The starting design is an 88-residue minibinder set against a hydrogenase from Chloroflexota.

Target: MSKEVATDFLIIGYGNPLRHDDGAGPRVAEIVASWRLPNVRAISAHQLTPELTDALASAEVVIFVDARRTDPHAQPPADVTFTAIGAAEDRAGAADTHTSDPRRLLALTQRLYGRCPQAWLVSVPGVDFDFGESLSERARQGVEVALRRIRLLFTSR

Starting design: MEVEIKFPKGTTLEEIIEKLREKAREYLGEDIEIEKEPDTSHLEKLKEPVIVKGSPSRDPNSLVFMVYDPEGKTILATFEAKKKKKSQ

In silico complex, binder last:
Amino acid sequence: MSKEVATDFLIIGYGNPLRHDDGAGPRVAEIVASWRLPNVRAISAHQLTPELTDALASAEVVIFVDARRTDPHAQPPADVTFTAIGAAEDRAGAADTHTSDPRRLLALTQRLYGRCPQAWLVSVPGVDFDFGESLSERARQGVEVALRRIRLLFTSR
Amino acid sequence: MEVEIKFPKGTTLEEIIEKLREKAREYLGEDIEIEKEPDTSHLEKLKEPVIVKGSPSRDPNSLVFMVYDPEGKTILATFEAKKKKKSQ
């Protein structure tokens, strides 16, 4: 059965907030939720799971937000990446079938519901993934950039 | 209002900002401030063309400019043009 679209924008921030910068995605989702925008839904998760396909099928646009490990001494410093993605098409990495990959979750959504949203992946640079709850300064700055780009995307339609 | 501006390889950040200010004046009038991200070093002199799409925001005194790579797949940066407040 096809799923009716009920949400303009869905934010899924994922990662482990007990591992410092790996909490950047959930932090972005929490802040977006605090904006209380009527056509926006935000979800924080430790990892991507098949239960999310219902929310994905209901959305016109999804923005996945995670963190990635980067070199704290890189020059130029690593930037937030903000890239359109689609449902997975198998490449050399076909053996990696984890649902923690947003492209594979989109493919699952397409299979289960006959549609999937337009999708973005936002990747916040992180430099500290040890046990702990606070974001490093680098990740905090990346969260600010991600939130700015997300908010402006909402308003540019 | 929607605006699309293409900037070729070699365009400088200063040239981009001045063009955006021109476009913002058309819709917001004089006294425009261009607000950019904390780090726009990747735009100081373009190594590849970009496409900038401008649109209204919820604030009637501002415009949003989204910078895309040539394929429209990557958002490279944002600018916001705001009308300055005279009495603050």
């Amino acid at each position: 059965m096809s799923k009716e679209v009920a949400t303009d924008f869905l934010i899924i921030g994922y990662g482990n907030p007990l591992r410092h910068d790996d909490g950047a995605g959930p932090r972005v989702a929490e802040i977006v939720a605090s904006w209380r925008l009527p056509n926006v839904r935000a979800i924080s998760a430790h990892q991507l799971t098949p239960e999310l396909t219902d929310a994905l099928a209901s959305a016109e646009v999804v923005i996945f937000v995670d963190a990635r490990r980067t070199d704290p001494h890189a020059q130029p410093p690593a930037d937030v990446t903000f890239t359109a993605i689609g449902a997975a098409e198998d490449r050399a990495g076909a053996a990696d079938t984890h649902t923690s990959d947003p492209r594979r979750l989109l493919a699952l959504t397409q299979r289960l519901y006959g549609r999937c949203p337009q999708a973005w992946l936002v990747s916040v640079p992180g430099v500290d993934f040890d046990f702990g709850e606070s974001l490093s300064e680098r990740a905090r700055q990346g969260v600010e950039v991600a939130l700015r780009r997300i908010r402006l995307l909402f308003t540019s339609r | 209002m929607e605006v699309e501006i293409k900037f070729p390889k070699g365009t400088t950040l200063e040239e981009i900002i001045e063009k955006l200010r021109e476009k913002a004046r058309e819709y917001l009038g004089e006294d425009i401030e261009i607000e950019k991200e904390p780090d726009t070093s990747h735009l100081e002199k373009l190594k590849e063309p970009v496409i900038v799409k401008g649109s209204p925001s919820r604030d009637p005194n501002s415009l949003v400019f989204m910078v895309y790579d040539p394929e429209g797949k990557t958002i490279l940066a944002t600018f916001e043009a705001k009308k300055k407040k005279k009495s603050q």

The binder sits against a target helix and a neighbouring strand. On the helix, its Glu35 and Glu37 form salt bridges with Arg148 and Arg149, while its Val64, Met66 and Thr78 rest on Leu152. Along the strand, its Lys73 and Ile75 make backbone hydrogen bonds with Ala84 and Phe82.

All structures and changes in binding here come from computation, not experiment. Every swap is made in the binder, on the running best, which at first is the starting design.

## Variant 1: positions 37 and 75

What happens with glutamate 37 to tryptophan and isoleucine 75 to glutamine? Both lie in loops: Glu37 pairs with the target's Arg149, and Ile75 nestles against its Phe82 and Trp120.

Prediction: The variant scores far below the running best, with no reliable placement on the target. Losing the charge pair, the nonpolar contact or both could explain it.

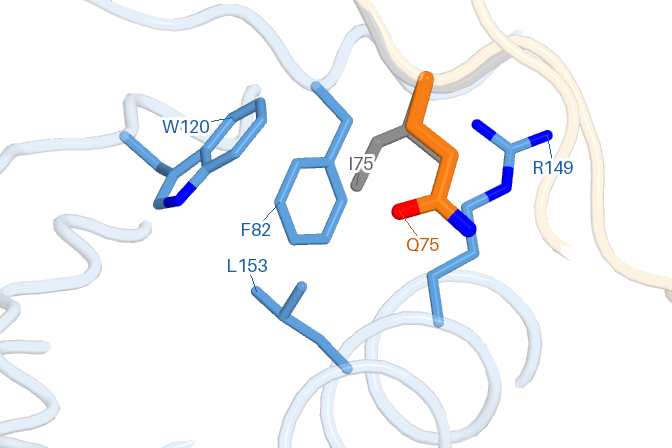
Isoleucine 75 to glutamine, overlaid on the earlier pose near Phe82 and Trp120, with the old side chain gray, the new one orange and target residues blue. Here and below, any dashes link polar atoms that lie close in one sampled model; a bond that most other predictions lack is treated as absent in the text.

## Variant 2: positions 55 and 75

How about serine 55 to tyrosine with isoleucine 75 to leucine? Ser55, on a strand, rests against the target's Ser156, and Ile75 against the two aromatic rings.

Prediction: Predicted affinity decreases sharply, and the pose is uncertain. Leucine is still nonpolar, so its different branching may fit poorly, or the tyrosine may be too bulky.

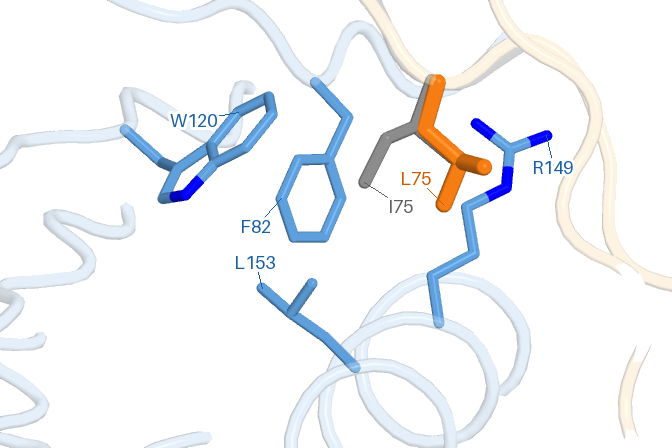
Isoleucine 75 to leucine, overlaid on the earlier pose beside target Phe82 and Trp120.

## Variant 3: positions 35, 57 and 76

What follows from glutamate 35 to glutamine, serine 57 to glycine and leucine 76 to alanine? Glu35 pairs with the target's Arg148, Ser57 grazes its Thr155, and Leu76's backbone bonds to its Arg149.

Prediction: The trio is predicted to be very damaging, leaving no dependable pose. Neutral glutamine cannot form the salt bridge, but the other swaps may contribute too.

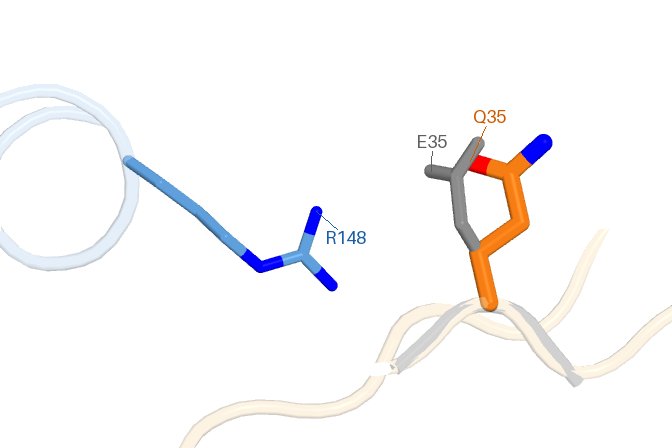
Glutamate 35 to glutamine, overlaid on the earlier pose beside target Arg148.

## Variant 4: position 73

What does lysine 73 to arginine do? This loop residue meets the target's Ala84 backbone to backbone.

Prediction: It is expected to hurt, and the binder's placement becomes unclear. Arginine keeps both the charge and the backbone groups, so the contacts offer no explanation.

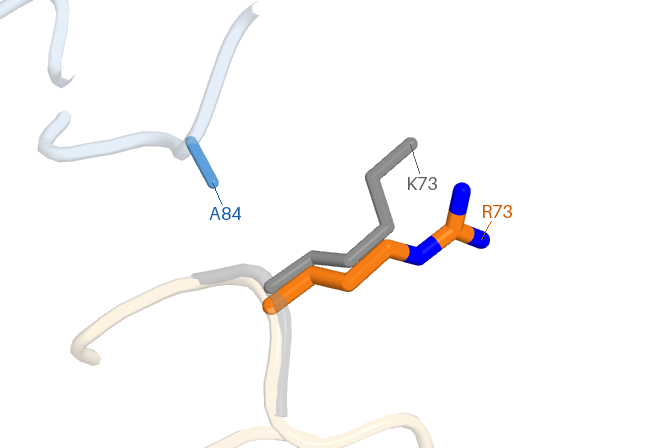
Lysine 73 to arginine, overlaid on the earlier pose beside target Ala84.

## Variant 5: positions 2 and 73

And glutamate 2 to glutamine with lysine 73 to tryptophan? Glu2 has no lasting target contact, while Lys73 bonds to the target's Ala84.

Prediction: This scores below the running best and sits differently. Gln2 brushes the target's Glu51, and Trp73 its Asn16, Asp22 and Asp101. These glancing contacts may be poor substitutes for the bond to Ala84.

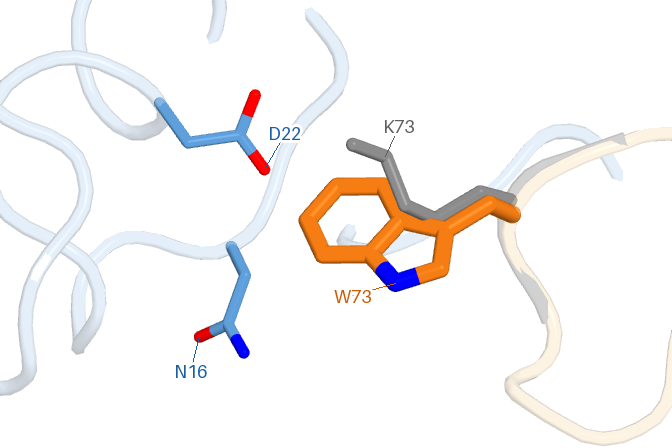
Lysine 73 to tryptophan near target Asn16 and Asp22, with the old binder overlaid on the new pose.

## Variant 6: positions 73 and 74

What comes of lysine 73 to isoleucine and threonine 74 to asparagine? Next to Lys73's bond with Ala84, Thr74 only skims the target's Phe82 and Thr83.

Prediction: Predicted affinity increases, and this becomes the running best. Ile73 keeps the backbone bond, and Asn74 adds a hydrogen bond to the target's Thr83. That may secure the loop along the strand, though either swap could be responsible.

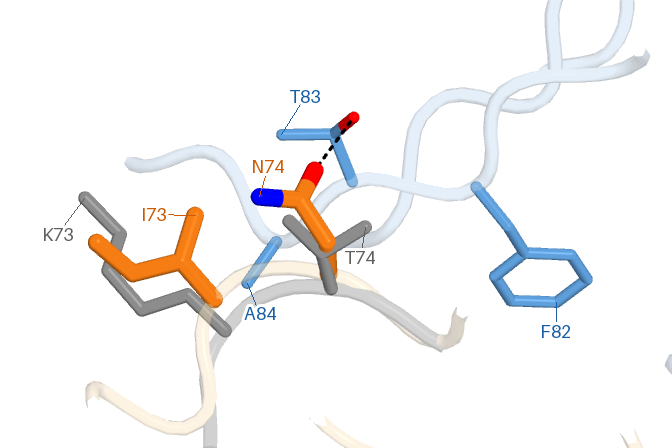
Lysine 73 to isoleucine and threonine 74 to asparagine beside target Phe82, Thr83 and Ala84.

## Variant 7: positions 58 and 79

How do arginine 58 to asparagine and phenylalanine 79 to glutamine fare? Arg58, in a loop, lightly touches the target's Asn39 and Thr155. Phe79, on a strand, grazes its Arg148 and Leu152.

Prediction: They are expected to hurt badly, and no clear pose emerges. Such faint contacts do not explain it, although Phe79 might support the binder's own fold.

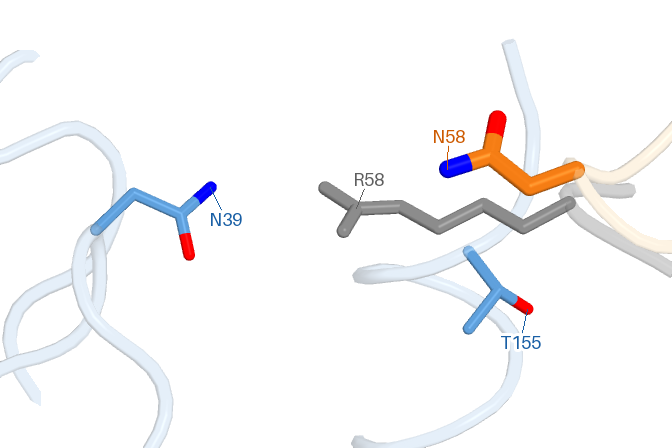
Arginine 58 to asparagine, overlaid on the earlier pose near target Asn39 and Thr155.

## Variant 8: position 36

What about lysine 36 to leucine? This loop lysine just reaches the target's Arg148.

Prediction: The swap is predicted to be tolerated, scoring level with the running best, and is not kept. Leu36 is equally peripheral, which may be why little changes, even though the binder's Pro38 now rests on the target's Val145.

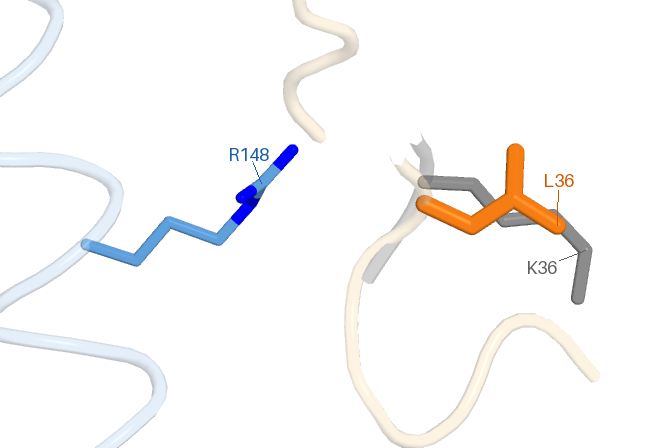
Lysine 36 to leucine beside target Arg148.

## Variant 9: positions 73 and 76

What is the effect of isoleucine 73 to valine and leucine 76 to aspartate? Their backbones bond to the target's Ala84 and Arg149, respectively.

Prediction: The pair scores far below the running best, without a trustworthy pose. Losing leucine's nonpolar bulk may unsettle its strand, as could alanine there earlier, but neither swap at 76 is tested alone.

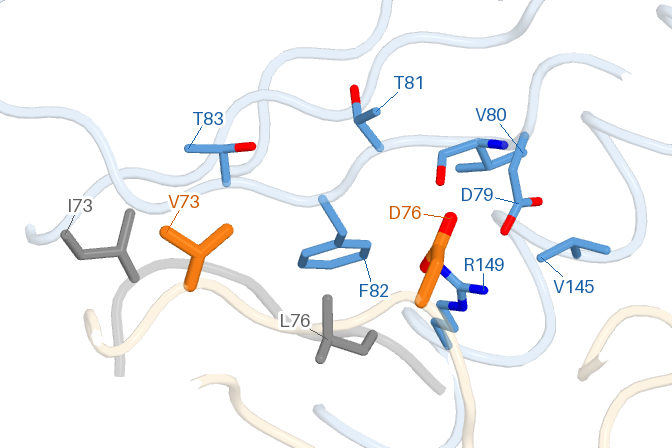
Isoleucine 73 to valine and leucine 76 to aspartate, overlaid on the earlier pose near target Phe82, Thr83 and Arg149.

## Variant 10: positions 37 and 64

Where do glutamate 37 to tyrosine and valine 64 to glutamine lead? Glu37 lies against the target's Arg148 and Arg149, pairing with the latter. Val64, on a strand, sits on its Leu152 and Ser156.

Prediction: Predicted affinity decreases steeply, and the placement is unresolved. One swap removes an acid and the other puts a polar group against leucine, so either could be costly.

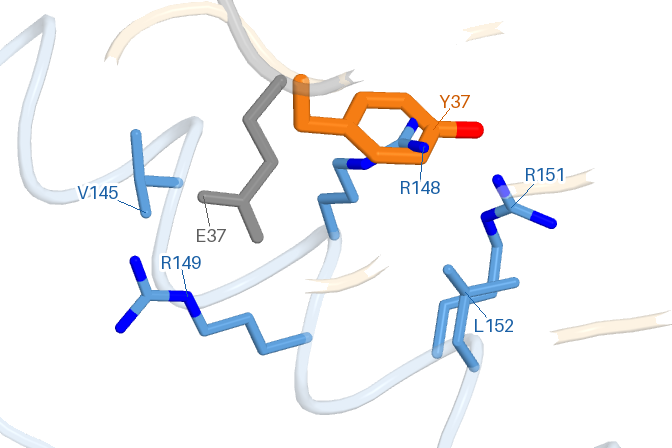
Glutamate 37 to tyrosine, overlaid on the earlier pose near target Arg148 and Arg149.

## Variant 11: positions 73 and 75

What happens with isoleucine 73 to valine and isoleucine 75 to lysine? Ile73 bonds to the target's Ala84. Ile75 contacts its Phe82 and Trp120, with backbone bonds to Phe82 and Arg149.

Prediction: This is predicted to be severely damaging, with no convincing pose. All three replacements of Ile75 accompany large losses, suggesting that isoleucine's shape suits the aromatic patch, though each comes with another swap.

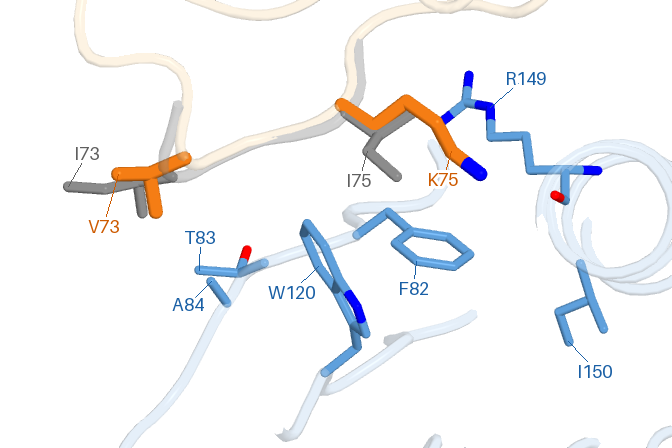
Isoleucine 75 to lysine and isoleucine 73 to valine, overlaid on the earlier pose near target Phe82, Ala84 and Trp120.

## Variant 12: position 73

How does isoleucine 73 to asparagine fare? Ile73's contact is its backbone bond with the target's Ala84.

Prediction: It is expected to help and becomes the running best. The bond is unchanged, so contacts do not explain the gain. A small polar side chain may simply suit this loop.

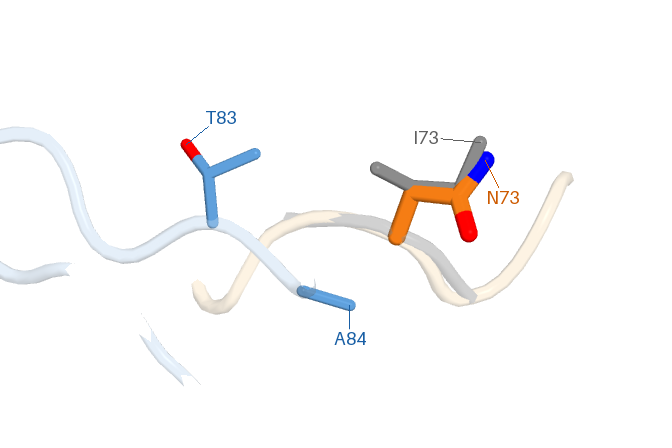
Isoleucine 73 to asparagine beside target Thr83 and Ala84.

## Variant 13: position 37

What does glutamate 37 to tyrosine do alone? Glu37 still leans on both target arginines and pairs with Arg149.

Prediction: The variant scores far below the running best and finds no secure pose. This swap alone is enough for a large loss, probably because an uncharged ring cannot replace the salt bridge.

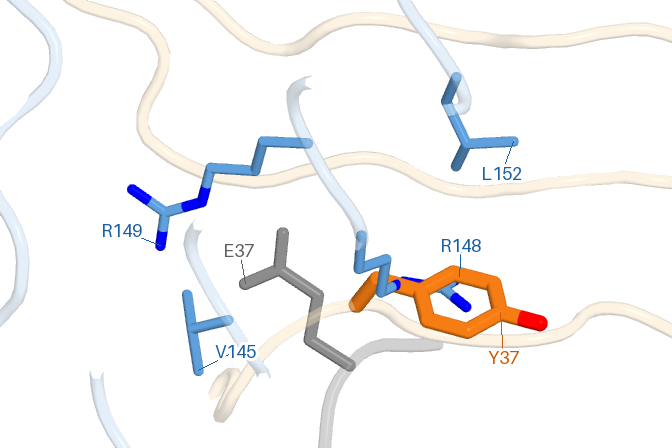
Glutamate 37 to tyrosine, overlaid on the earlier pose near target Val145, Arg148 and Arg149.

## Variant 14: positions 37 and 39

How about glutamate 37 to aspartate with aspartate 39 to asparagine? Glu37 pairs with the target's Arg149, while Asp39, in the same loop, has no stable partner.

Prediction: The pair is predicted to be advantageous and is carried forward. Asp37 keeps the salt bridge with less packing, and Asn39 hydrogen-bonds to the target's Asp79, which aspartate might have repelled. The binder's Pro38 settles on Val145 and Arg148. These gains seem to outweigh losing Met66's contact with Leu152 and the backbone bonds from Glu35 to Arg148 and Ile75 to Arg149.

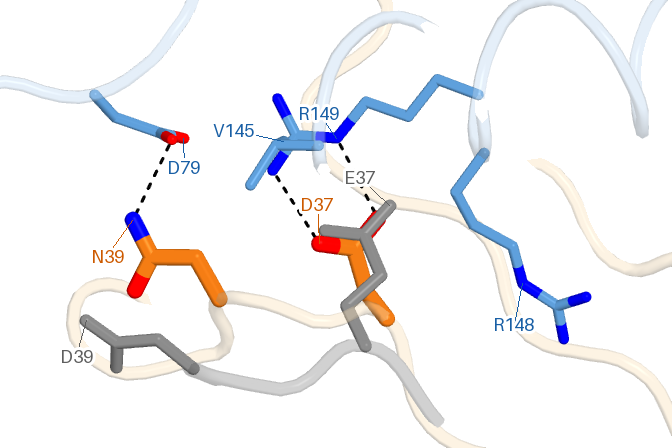
Glutamate 37 to aspartate and aspartate 39 to asparagine near target Asp79, Arg148 and Arg149.

## Variant 15: position 55

What follows from serine 55 to lysine? Ser55 now only grazes the target's Ser156.

Prediction: Predicted affinity decreases. Lys55 makes the same faint contact, leaving the cause unclear. Together with the earlier tyrosine, it hints that larger side chains fit poorly here.

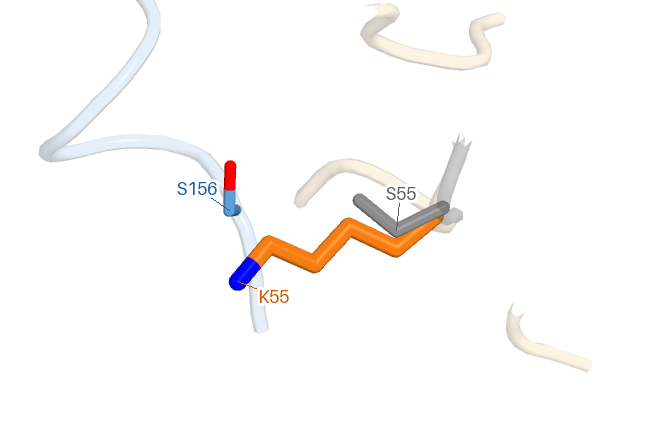
Serine 55 to lysine beside target Ser156.

## Variant 16: positions 36, 38 and 41

What comes of lysine 36 to arginine, proline 38 to leucine and serine 41 to threonine? Among these loop residues, only Pro38 has steady contacts, with the target's Val145 and Arg148.

Prediction: The variant scores above the running best and replaces it. Leu38 keeps both contacts and reaches the target's Glu144, while Arg36 brushes its Arg148 and Thr41 its Pro76. Broader coverage of the helix by leucine is a plausible cause, but the swaps are not tested separately.

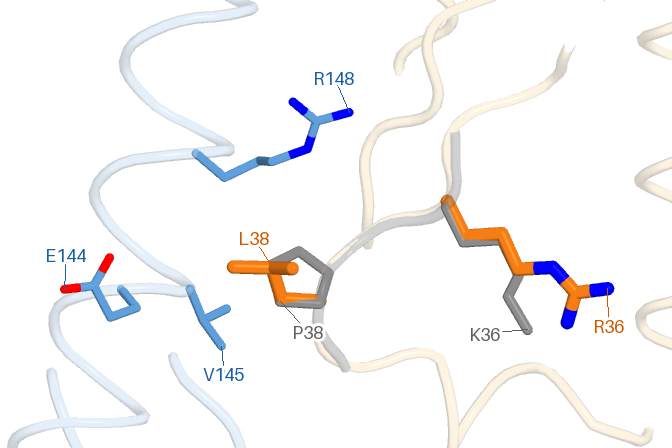
Proline 38 to leucine and lysine 36 to arginine near target Glu144, Val145 and Arg148.

## What the predictions favor

The overall best is variant 16, which scores far above the start and has a confidently modelled interface. It carries the binder changes Arg36, Asp37, Leu38, Asn39, Thr41, Asn73 and Asn74.

Final design: MEVEIKFPKGTTLEEIIEKLREKAREYLGEDIEIERDLNTTHLEKLKEPVIVKGSPSRDPNSLVFMVYDPEGNNILATFEAKKKKKSQ

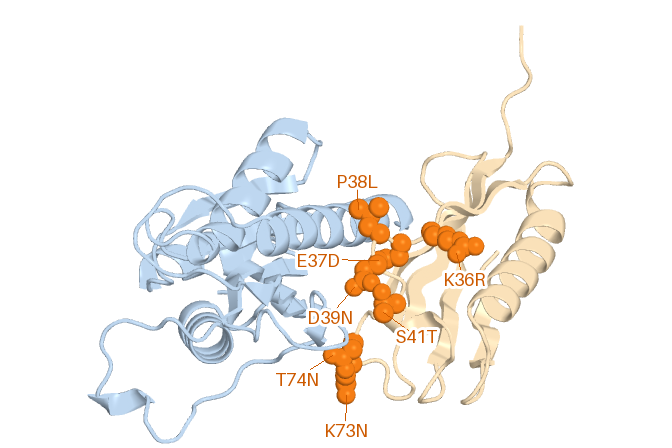
The final complex, with the target pale blue, the binder pale orange and side chains that differ from the start as orange spheres.

At the target's helix, the predictions favor acids at binder positions 35 and 37, facing Arg148 and Arg149, and leucine at 38 across Val145. Nearby, a neutral amide at 39 meets the target's Asp79. The binder's nonpolar Val64 and Met66 cover the target's Leu152 and Leu153.

Along the target's strand, they favor backbone pairing from binder positions 73 and 75, with asparagine at 73, an asparagine at 74 that bonds to Thr83, and isoleucine at 75 against Phe82 and Trp120.

In the binder, they argue against tyrosine at 37, arginine at 73 and lysine at 55, each predicted to hurt on its own. Replacing Glu35, Val64, Ile75 or Leu76 also looks risky, though that evidence comes only from combined swaps.